The target was salivary cystatin-L from Ixodes scapularis.

Target sequence: TGVFGGYSERANHQANPEFLNLAHYATSTWSAQQPGKTHFDTVAEVVKVETQVVAGTNYRLTLKVAESTCELTSTYNKDTCLPKADAAHRTCTTVVFENLQGDKSVSPFECEAA

Starting antibody Fv, numbered sequentially along each chain: VH: QVQLQESGPGLVKPSETLSLTCTVSGFSLVGLQLHWVRQAPGKGLEWLGVIFFIGATGYNTPFTSRLTISVDTSKNQFSLKLSSVTAADTAVYYCARERVYGLDHWGQGTLVTVSS VL: EIVLTQSPDFQSVTPKEKVTITCRASQSVRSYLHWYQQKPDQSPKLLIKHASTLQSGIPSRFSGSGSGTDFTLTINSLEAEDAATYYCQQDYGGLWTFGQGTKLEIK

In silico complex, binder last:
């Protein structure tokens, strides 16, 4: 039977581009599913990455996010879907579960109130 | 609306197995860590274990030989079985969810009395 | 096992006063420490998460501070409805444990 590991904070998370890729995946995926959205949200900053072994990996991401310039009718691209100039930045936390096959599931974002 | 509700028999005889169900609704199970916590009358909170929505479990050390936690995602149901109970297992049993930090929603609790 | 020891076990308090409850961990839990309130005959309610972040819907008179081994829950200007038992809880290292609780009663 599987045993949970504890969460560990990733030192130097900025040095691993896969964490940035994961953050953009989570943010674009979740925001596209939210009622009333017309544009993807995007990642302004990856503040913290925590990992937990759970027969796969949970990634707990603390992110600064903002509404992007990309409409939901377009294809999200992390390099071109930039924060709108006047968009409020929010600090949010989410968990992305990656199973042993590499499939990813994104939990609802929990964001600080303004 | 987020709901967790514990159910099961309120009275269990010594040496038998305590069996409880937590039925959840109003939120996605994706990424969910579902915890069981109990509280003996007049006592503090005691963590029993956790199950991740795909079935991986973690148990508090004193309970590793007696406790089984499981999930049926098709029914939105989590189960707890505690074998070989004694009077010391009399408690209110709670299920509680963890999404990001902390146990942010709890069921109302169900009292289980172990009495000969 | 990481043991959490709260102080005091019990405190009788006067409304509008500042109340401080402490939680000491037997080893560092970094900031993986959360606080709960439990009123009589009710389920616990999350107050403070990750040492210092106020849970949505919780009044601003509640605050948390600390890291490592020493943590504090503060109630600024206590209200009568705050009579309850308070628990700290850690989730560092793959096991979840609670402190023994601190009961606050109103004088």
């Amino acid at each position: 039977t599987g045993v949970f590991g504890g969460y560990s904070e990733r030192a130097n998370h900025q040095a691993n581009p896969e964490f940035l890729n994961l953050a953009h995946y989570a943010t674009s995926t979740w925001s596209a599913q939210q009622p009333g959205k017309t544009h993807f949200d995007t990642v302004a900053e990856v503040v913290k990455v925590e990992t937990q072994v759970v027969a796969g990996t949970n990634y707990r991401l603390t992110l600064k996010v903002a509404e992007s310039t990309c409409e939901l009718t377009s294809t999200y691209n992390k390099d071109t879907c930039l924060p709108k100039a006047d968009a409020a930045h929010r600090t949010c936390t989410t968990v992305v579960f990656e199973n042993l096959q590499g499939d990813k599931s994104v939990s609802p974002f929990e964001c600080e109130a303004a | 609306q987020v709901q967790l509700q514990e159910s099961g028999p309120g009275l269990v005889k010594p040496s038998e197995t305590l069996s409880l169900t937590c039925t959840v609704s109003g939120f996605s199970l994706v990424g969910l860590q579902l915890h069981w916590v109990r509280q003996a009358p007049g006592k503090g909170l005691e963590w029993l274990g956790v199950i991740f929505f795909i079935g991986a479990t973690g148990y508090n050390t004193p309970f590793t030989s007696r406790l089984t936690i499981s999930v049926d995602t098709s029914k939105n149901q989590f189960s707890l079985k505690l074998s070989s109970v004694t009077a010391a297992d009399t408690a209110v049993y709670y299920c509680a969810r963890e999404r990001v930090y902390g146990l942010d929603h709890w069921g109302q609790g169900t009292l289980v009395t172990v009495s000969s | 096992e990481i043991v959490l020891t709260q102080s005091p076990d019990f405190q009788s308090v006067t409304p509008k006063e500042k109340v401080t409850i402490t939680c000491r961990a037997s080893q560092s839990v970094r900031s993986y420490l959360h606080w709960y309130q439990q009123k009589p005959d009710q389920s616990p309610k999350l107050l403070i998460k990750h040492a210092s972040t106020l849970q949505s819907g919780i009044p601003s008179r509640f605050s948390g501070s600390g890291s490592g081994t020493d943590f504090t829950l503060t109630i600024n200007s206590l209200e009568a409805e705050d009579a309850a038992t308070y628990y700290c809880q850690q989730d560092y290292g793959g096991l979840w444990t609670f402190g023994q609780g601190t009961k606050l009663e109103i004088k």

All structures and binding changes described here were predicted by computation, and none was observed experimentally.

The first step was heavy I54E, replacing a CDR-H2 isoleucine that rested against target F97. Computed binding was far weaker, so the starting design remained the baseline. The complex could not be placed reliably, but a carboxylate was presumably a poor substitute for hydrocarbon beside that ring.

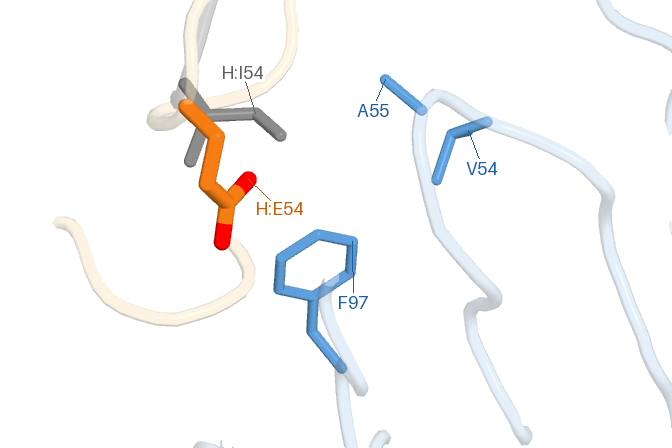
Heavy I54E near target V54, A55 and F97, with the old side chain gray, the new one orange and the target residues blue. In every panel, a dashed line is a polar contact in that particular model; the description keeps to bonds found in a majority of the models.

Heavy R99G removed a CDR-H3 side chain that lay against target P108. The prediction was that this weakened binding, and arginine stayed. No dependable pose emerged; both lost packing and a more flexible loop could have contributed.

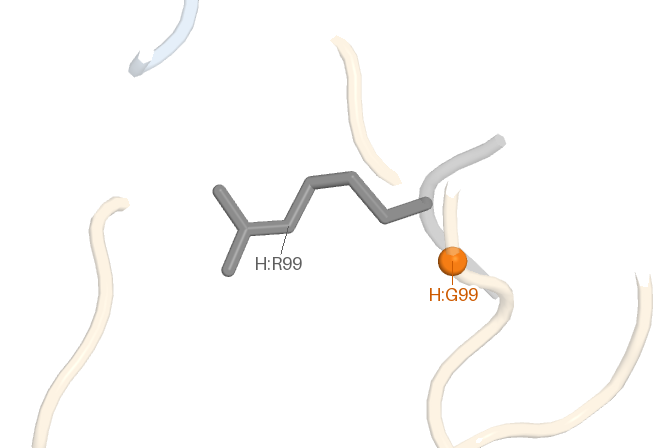
Heavy R99G, with the old binder superposed on the new pose and no target residue near enough to draw.

Next door, heavy V100I enlarged a valine that touched target T93 and E110 and made a backbone hydrogen bond to target R60. It registered as a predicted affinity gain and became the baseline. Isoleucine preserved those contacts and also reached target T94, suggesting that its extra carbon filled spare room against the strand.

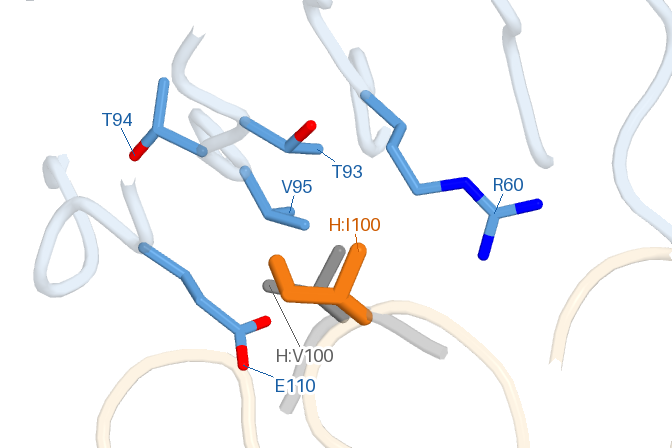
Heavy V100I with target R60, T93, T94, V95 and E110.

Heavy Y101R replaced a CDR-H3 tyrosine that hydrogen-bonded to target K48 and E50 and leaned on target E50 and R60. Adopting it would have left the baseline by far the better predicted binder, so it was dropped. There was no trustworthy pose, though repulsion from target K48 and R60 may have outweighed any attraction to the glutamate.

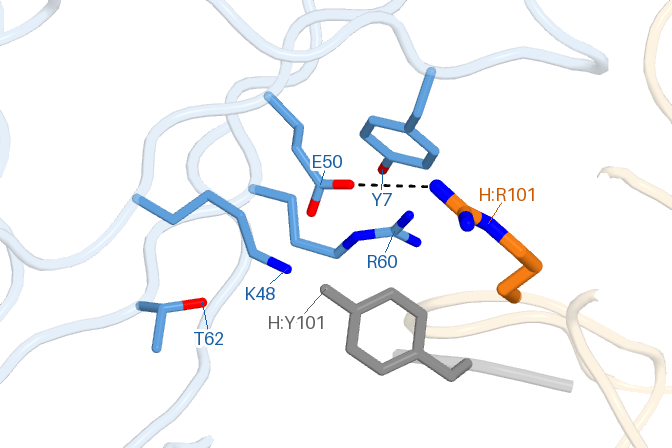
Heavy Y101R with target Y7, K48, E50, R60 and T62.

In CDR-H1, heavy V30T put a hydroxyl where valine had packed against target S105 and made a backbone hydrogen bond to target S107. The threonine form was predicted to perform on a par with the baseline and was not kept. It only grazed both serines. Elsewhere, heavy T57 gained a hydrogen bond to the backbone of target G2 while heavy Y101 lost its bond to target E50, perhaps an even trade.

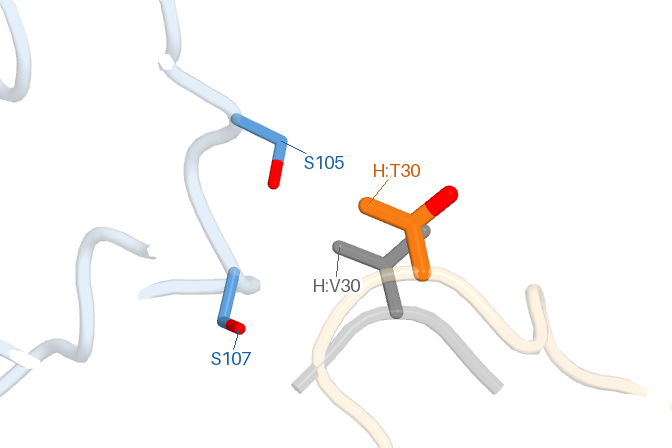
Heavy V30T with target S105 and S107.

Heavy A56V added bulk to a CDR-H2 alanine that sat against target F4. Computed binding was tighter, and the replacement joined heavy V100I in the baseline. Valine made only light contact with target F4, V54 and A55. It may have covered this nonpolar patch better, but the contacts did not clearly explain the gain.

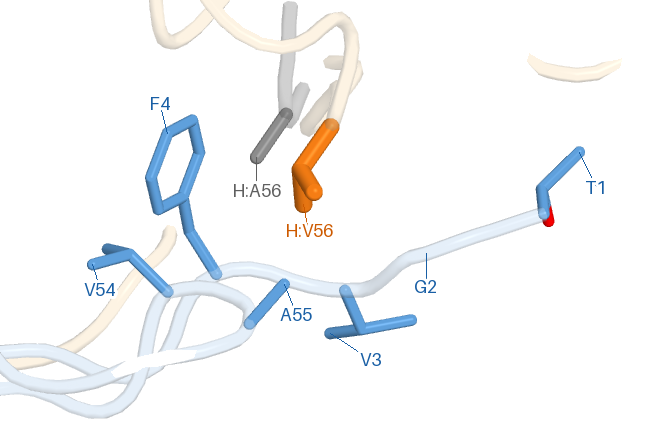
Heavy A56V with target T1 through F4, V54 and A55.

Heavy Y101Q returned to the tyrosine, now hydrogen-bonded to target E50 and lying against target R60. The expectation from modelling was essentially unchanged binding, and tyrosine stayed. Glutamine retained the contact with target R60 without the hydrogen bond, while heavy I100 gained packing against that arginine. The ring and its hydrogen bond therefore seemed dispensable, at least with a neutral substitute.

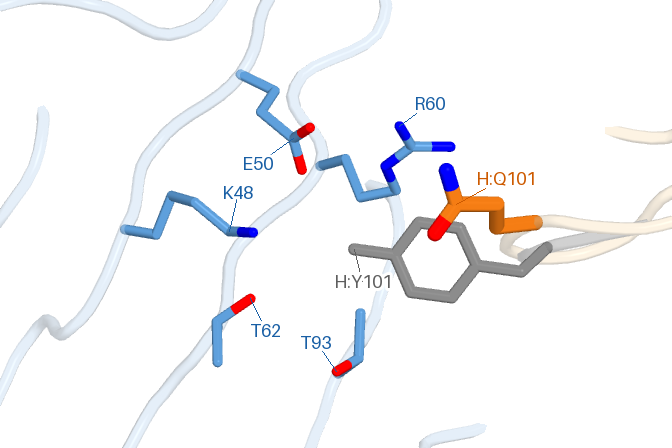
Heavy Y101Q with target K48, E50, R60, T62 and T93.

Heavy F52H changed a CDR-H2 phenylalanine nestled among target F4, V54, N58 and F97. It was flagged as a predicted affinity loss and set aside. Histidine kept the nonpolar neighbours and hydrogen-bonded to target N58, but heavy I100 lost its packing with target T94 and E110. The new bond probably did not repay the cost of a polar ring in greasy surroundings.

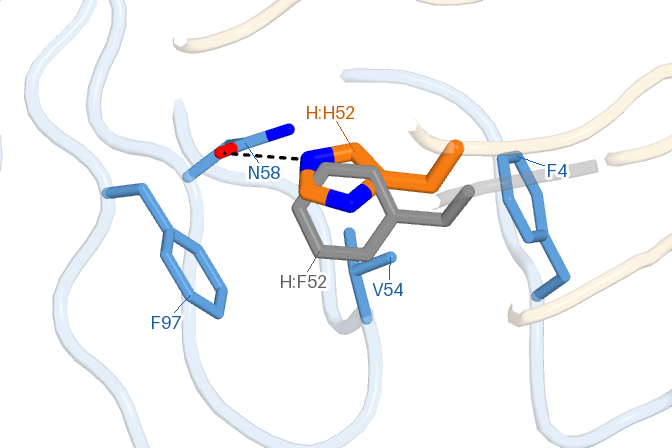
Heavy F52H with target F4, V54, N58 and F97.

The next step, heavy Q33L, replaced a CDR-H1 glutamine that touched target F4 and hydrogen-bonded to target Q52. Had it gone ahead, predicted binding would have fallen below the baseline. Leucine still met target F4 but could not form the hydrogen bond, a likely cause of the decline. Heavy F52 also lost its contact with target F4.

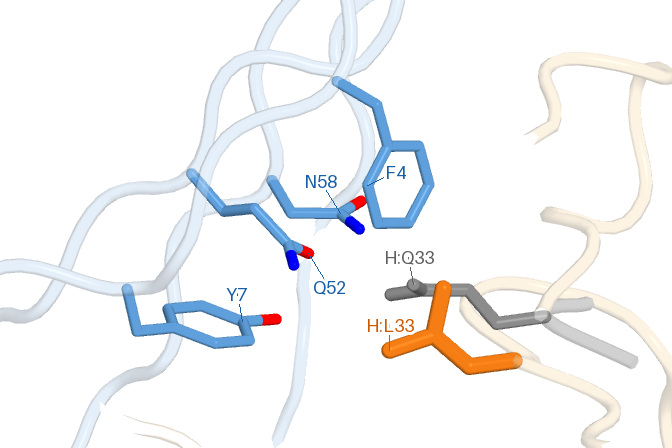
Heavy Q33L with target F4, Y7, Q52 and N58.

Light G93T added a side chain to a CDR-L3 position that just brushed target G6. This form was modelled as binding about as well as the baseline, so glycine remained. Threonine likewise only skimmed target G6, and a new salt bridge from light R30 to target E9 brought no evident net benefit.

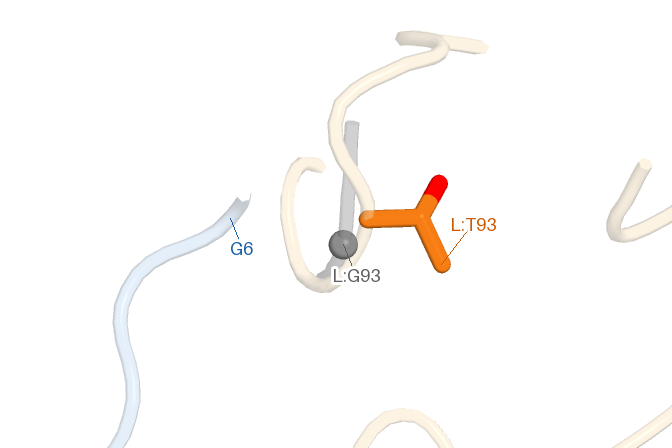
Light G93T with target G6.

Heavy Q33M put a flexible thioether in place of the glutamine that contacted target F4 and bonded to target Q52. The calculation gave weaker binding, and the baseline stood. Methionine lay loosely against target V3, Q52, V54 and N58, while heavy V50 and F52 lost their packing with target F4. Similar length apparently could not stand in for the amide.

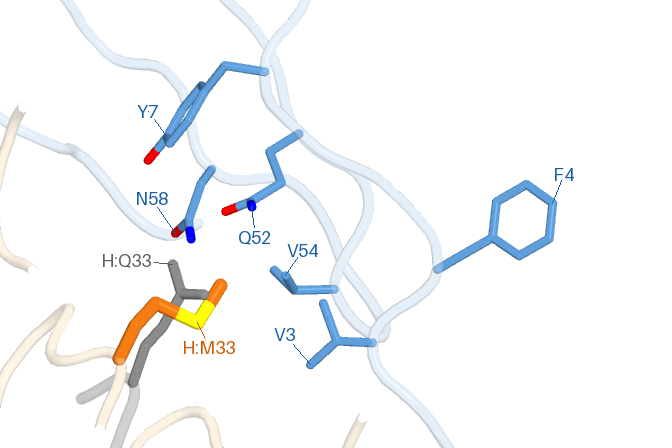
Heavy Q33M with target V3, F4, Y7, Q52, V54 and N58.

Heavy Q33E kept that glutamine's shape beside target F4 and Q52 but added a negative charge. It was predicted to weaken binding greatly and was discarded. Both the packing and the hydrogen bond survived, although heavy I100 lost its packing with target T94 and E110. I suspect the main cost was stripping water from a carboxylate that had no positive partner.

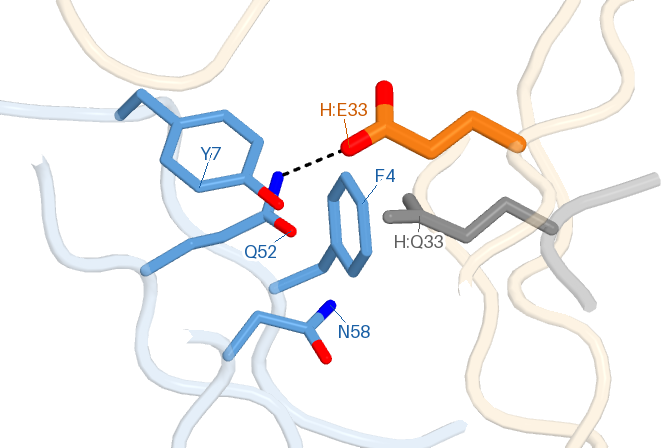
Heavy Q33E with target F4, Y7, Q52 and N58.

Light H50E replaced a CDR-L2 histidine that hydrogen-bonded to target K48. The prediction flagged a probable affinity loss, and histidine was retained. The new glutamate formed a salt bridge with target K48 but also sat near target E50, which lost its hydrogen bond to heavy Y101. Repulsion between the acids may have outweighed the bridge.

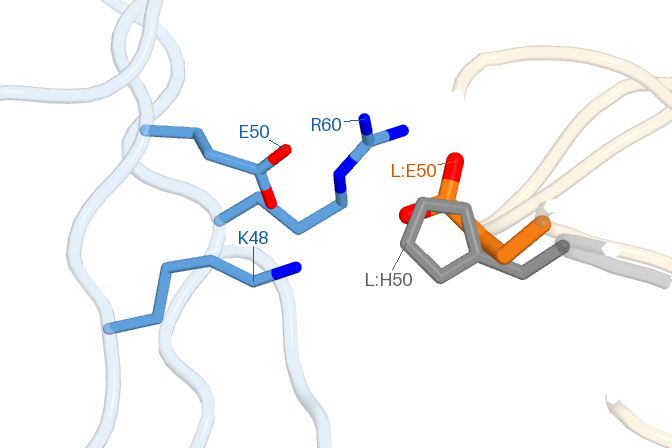
Light H50E with target K48, E50 and R60.

Heavy F52L took the aromatic ring out from among target F4, V54, N58 and F97. Keeping it would have meant far weaker predicted binding than the baseline. Leucine packed only against target Q52 and V54. Together with the histidine result, this suggested that the site needed a side chain both broad and nonpolar.

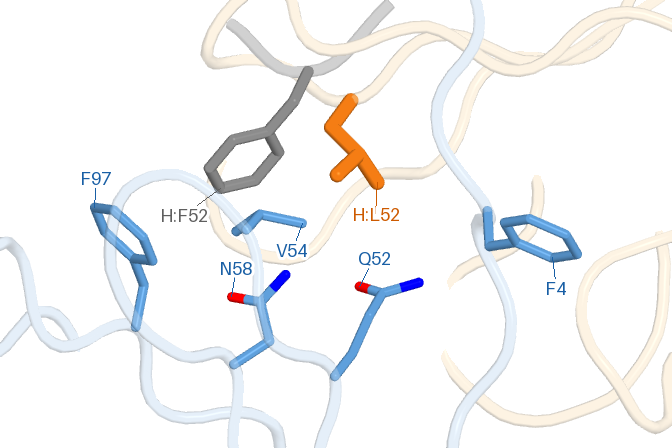
Heavy F52L with target F4, Q52, V54, N58 and F97.

Heavy Q33A cut the glutamine that reached target F4 and Q52 back to a methyl group. The alanine form performed far worse than the baseline in the prediction and was rejected. Its pose was uncertain, but so short a side chain presumably gave up both the packing and the hydrogen bond.

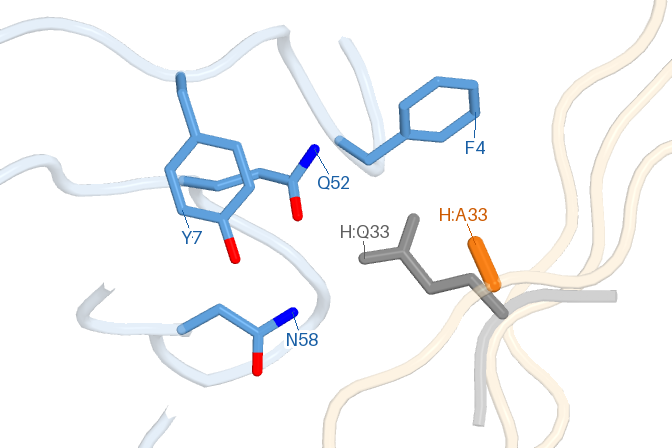
Heavy Q33A with target F4, Y7, Q52 and N58.

Heavy V30P replaced a valine that by now only grazed target S105. Computed binding was tighter, and proline entered the baseline alongside heavy V100I and A56V. It touched target S105 and S107 lightly, and heavy F52 lost its packing with target F4, so the contacts did not account for the gain. Proline may have held CDR-H1 in a favorable shape.

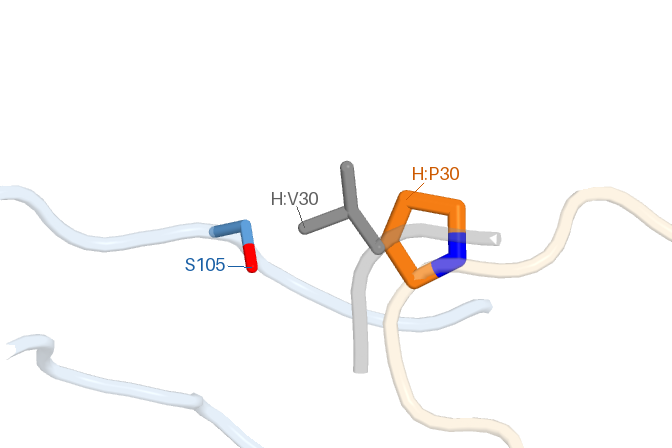
Heavy V30P with target S105.

Heavy L29F enlarged the neighbouring leucine, which had no consistent contact with the target. The prediction was weaker binding, so leucine stayed. Phenylalanine reached target V95, F97, S105 and S107, but heavy F52 lost target N58 and F97, and heavy V50 lost target F4. The new packing seemed to come at the expense of more valuable contacts.

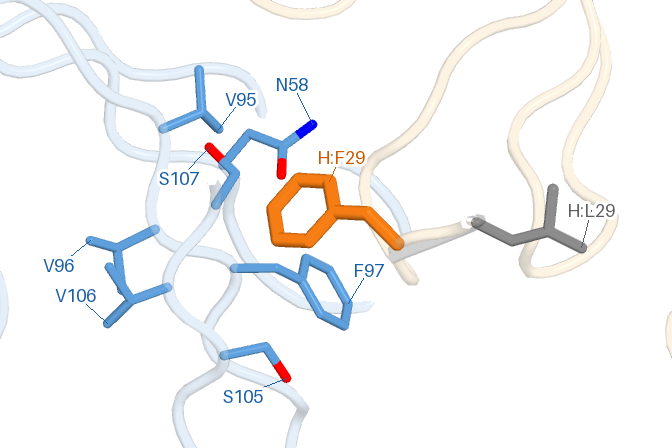
Heavy L29F with target residues including N58, V95, F97, S105 and S107.

Heavy T57L changed a CDR-H2 threonine lying loosely along target T1, G2, V3 and F4. It registered as a large predicted affinity loss and was not carried forward. With no reliable pose the cause remained unclear, though leucine may have crowded the target's N-terminus.

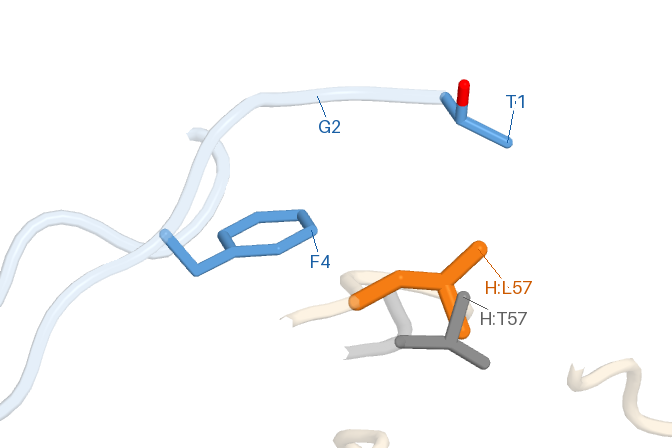
Heavy T57L with target T1, G2 and F4.

Heavy G58F placed a large ring on a CDR-H2 glycine that lightly touched target F4. If adopted, it was expected to bind far more weakly, so the baseline was retained. The ring lay against target F4 and G5, but heavy V50 again lost target F4, and heavy F52 lost target N58 and F97. Added bulk had probably disrupted the existing hydrophobic cluster.

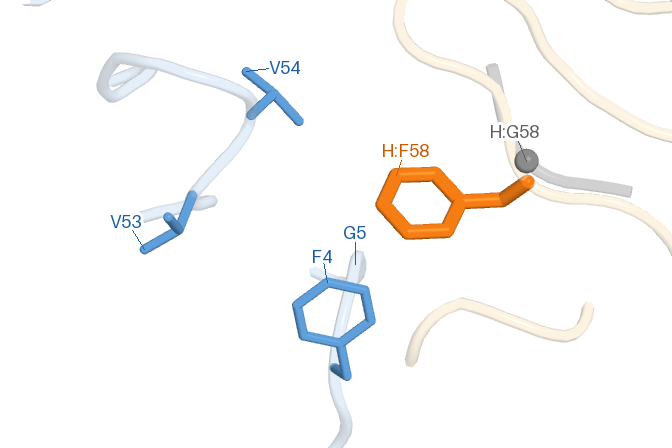
Heavy G58F with target F4, G5, V53 and V54.

The best design carried heavy V30P, A56V and V100I. It was predicted to bind far better than the start, with moderate confidence in the modelled interface.

Final sequence: VH: QVQLQESGPGLVKPSETLSLTCTVSGFSLPGLQLHWVRQAPGKGLEWLGVIFFIGVTGYNTPFTSRLTISVDTSKNQFSLKLSSVTAADTAVYYCARERIYGLDHWGQGTLVTVSS VL: EIVLTQSPDFQSVTPKEKVTITCRASQSVRSYLHWYQQKPDQSPKLLIKHASTLQSGIPSRFSGSGSGTDFTLTINSLEAEDAATYYCQQDYGGLWTFGQGTKLEIK

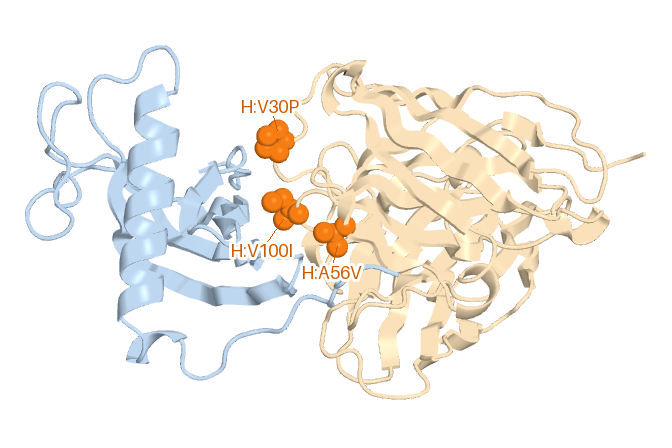
The whole final complex, with the target pale blue, the binder pale orange and the side chains that differ from the start as orange spheres.

Against this target, the predictions favored nonpolar packing over target F4, V54 and F97. That meant phenylalanine at heavy 52, supported by heavy V50, F53, I54 and V56, with a neutral glutamine at heavy 33 bonding to target Q52. In CDR-H3 they favored arginine at heavy 99, which in the final model touched target P108 and formed a salt bridge with target E110, and isoleucine at heavy 100 against target T93. Heavy 101 accepted tyrosine or glutamine beside target R60. Proline was preferred at heavy 30, and histidine probably suited light 50 better than glutamate.

The predictions disfavored acids at heavy 33 or 54, arginine at heavy 101, and trimming heavy 33 or 99. They also argued against the bulkier side chains tried at heavy 29, 57 and 58. New contacts were a poor bargain when they came with the loss of established packing around target F4 and F97.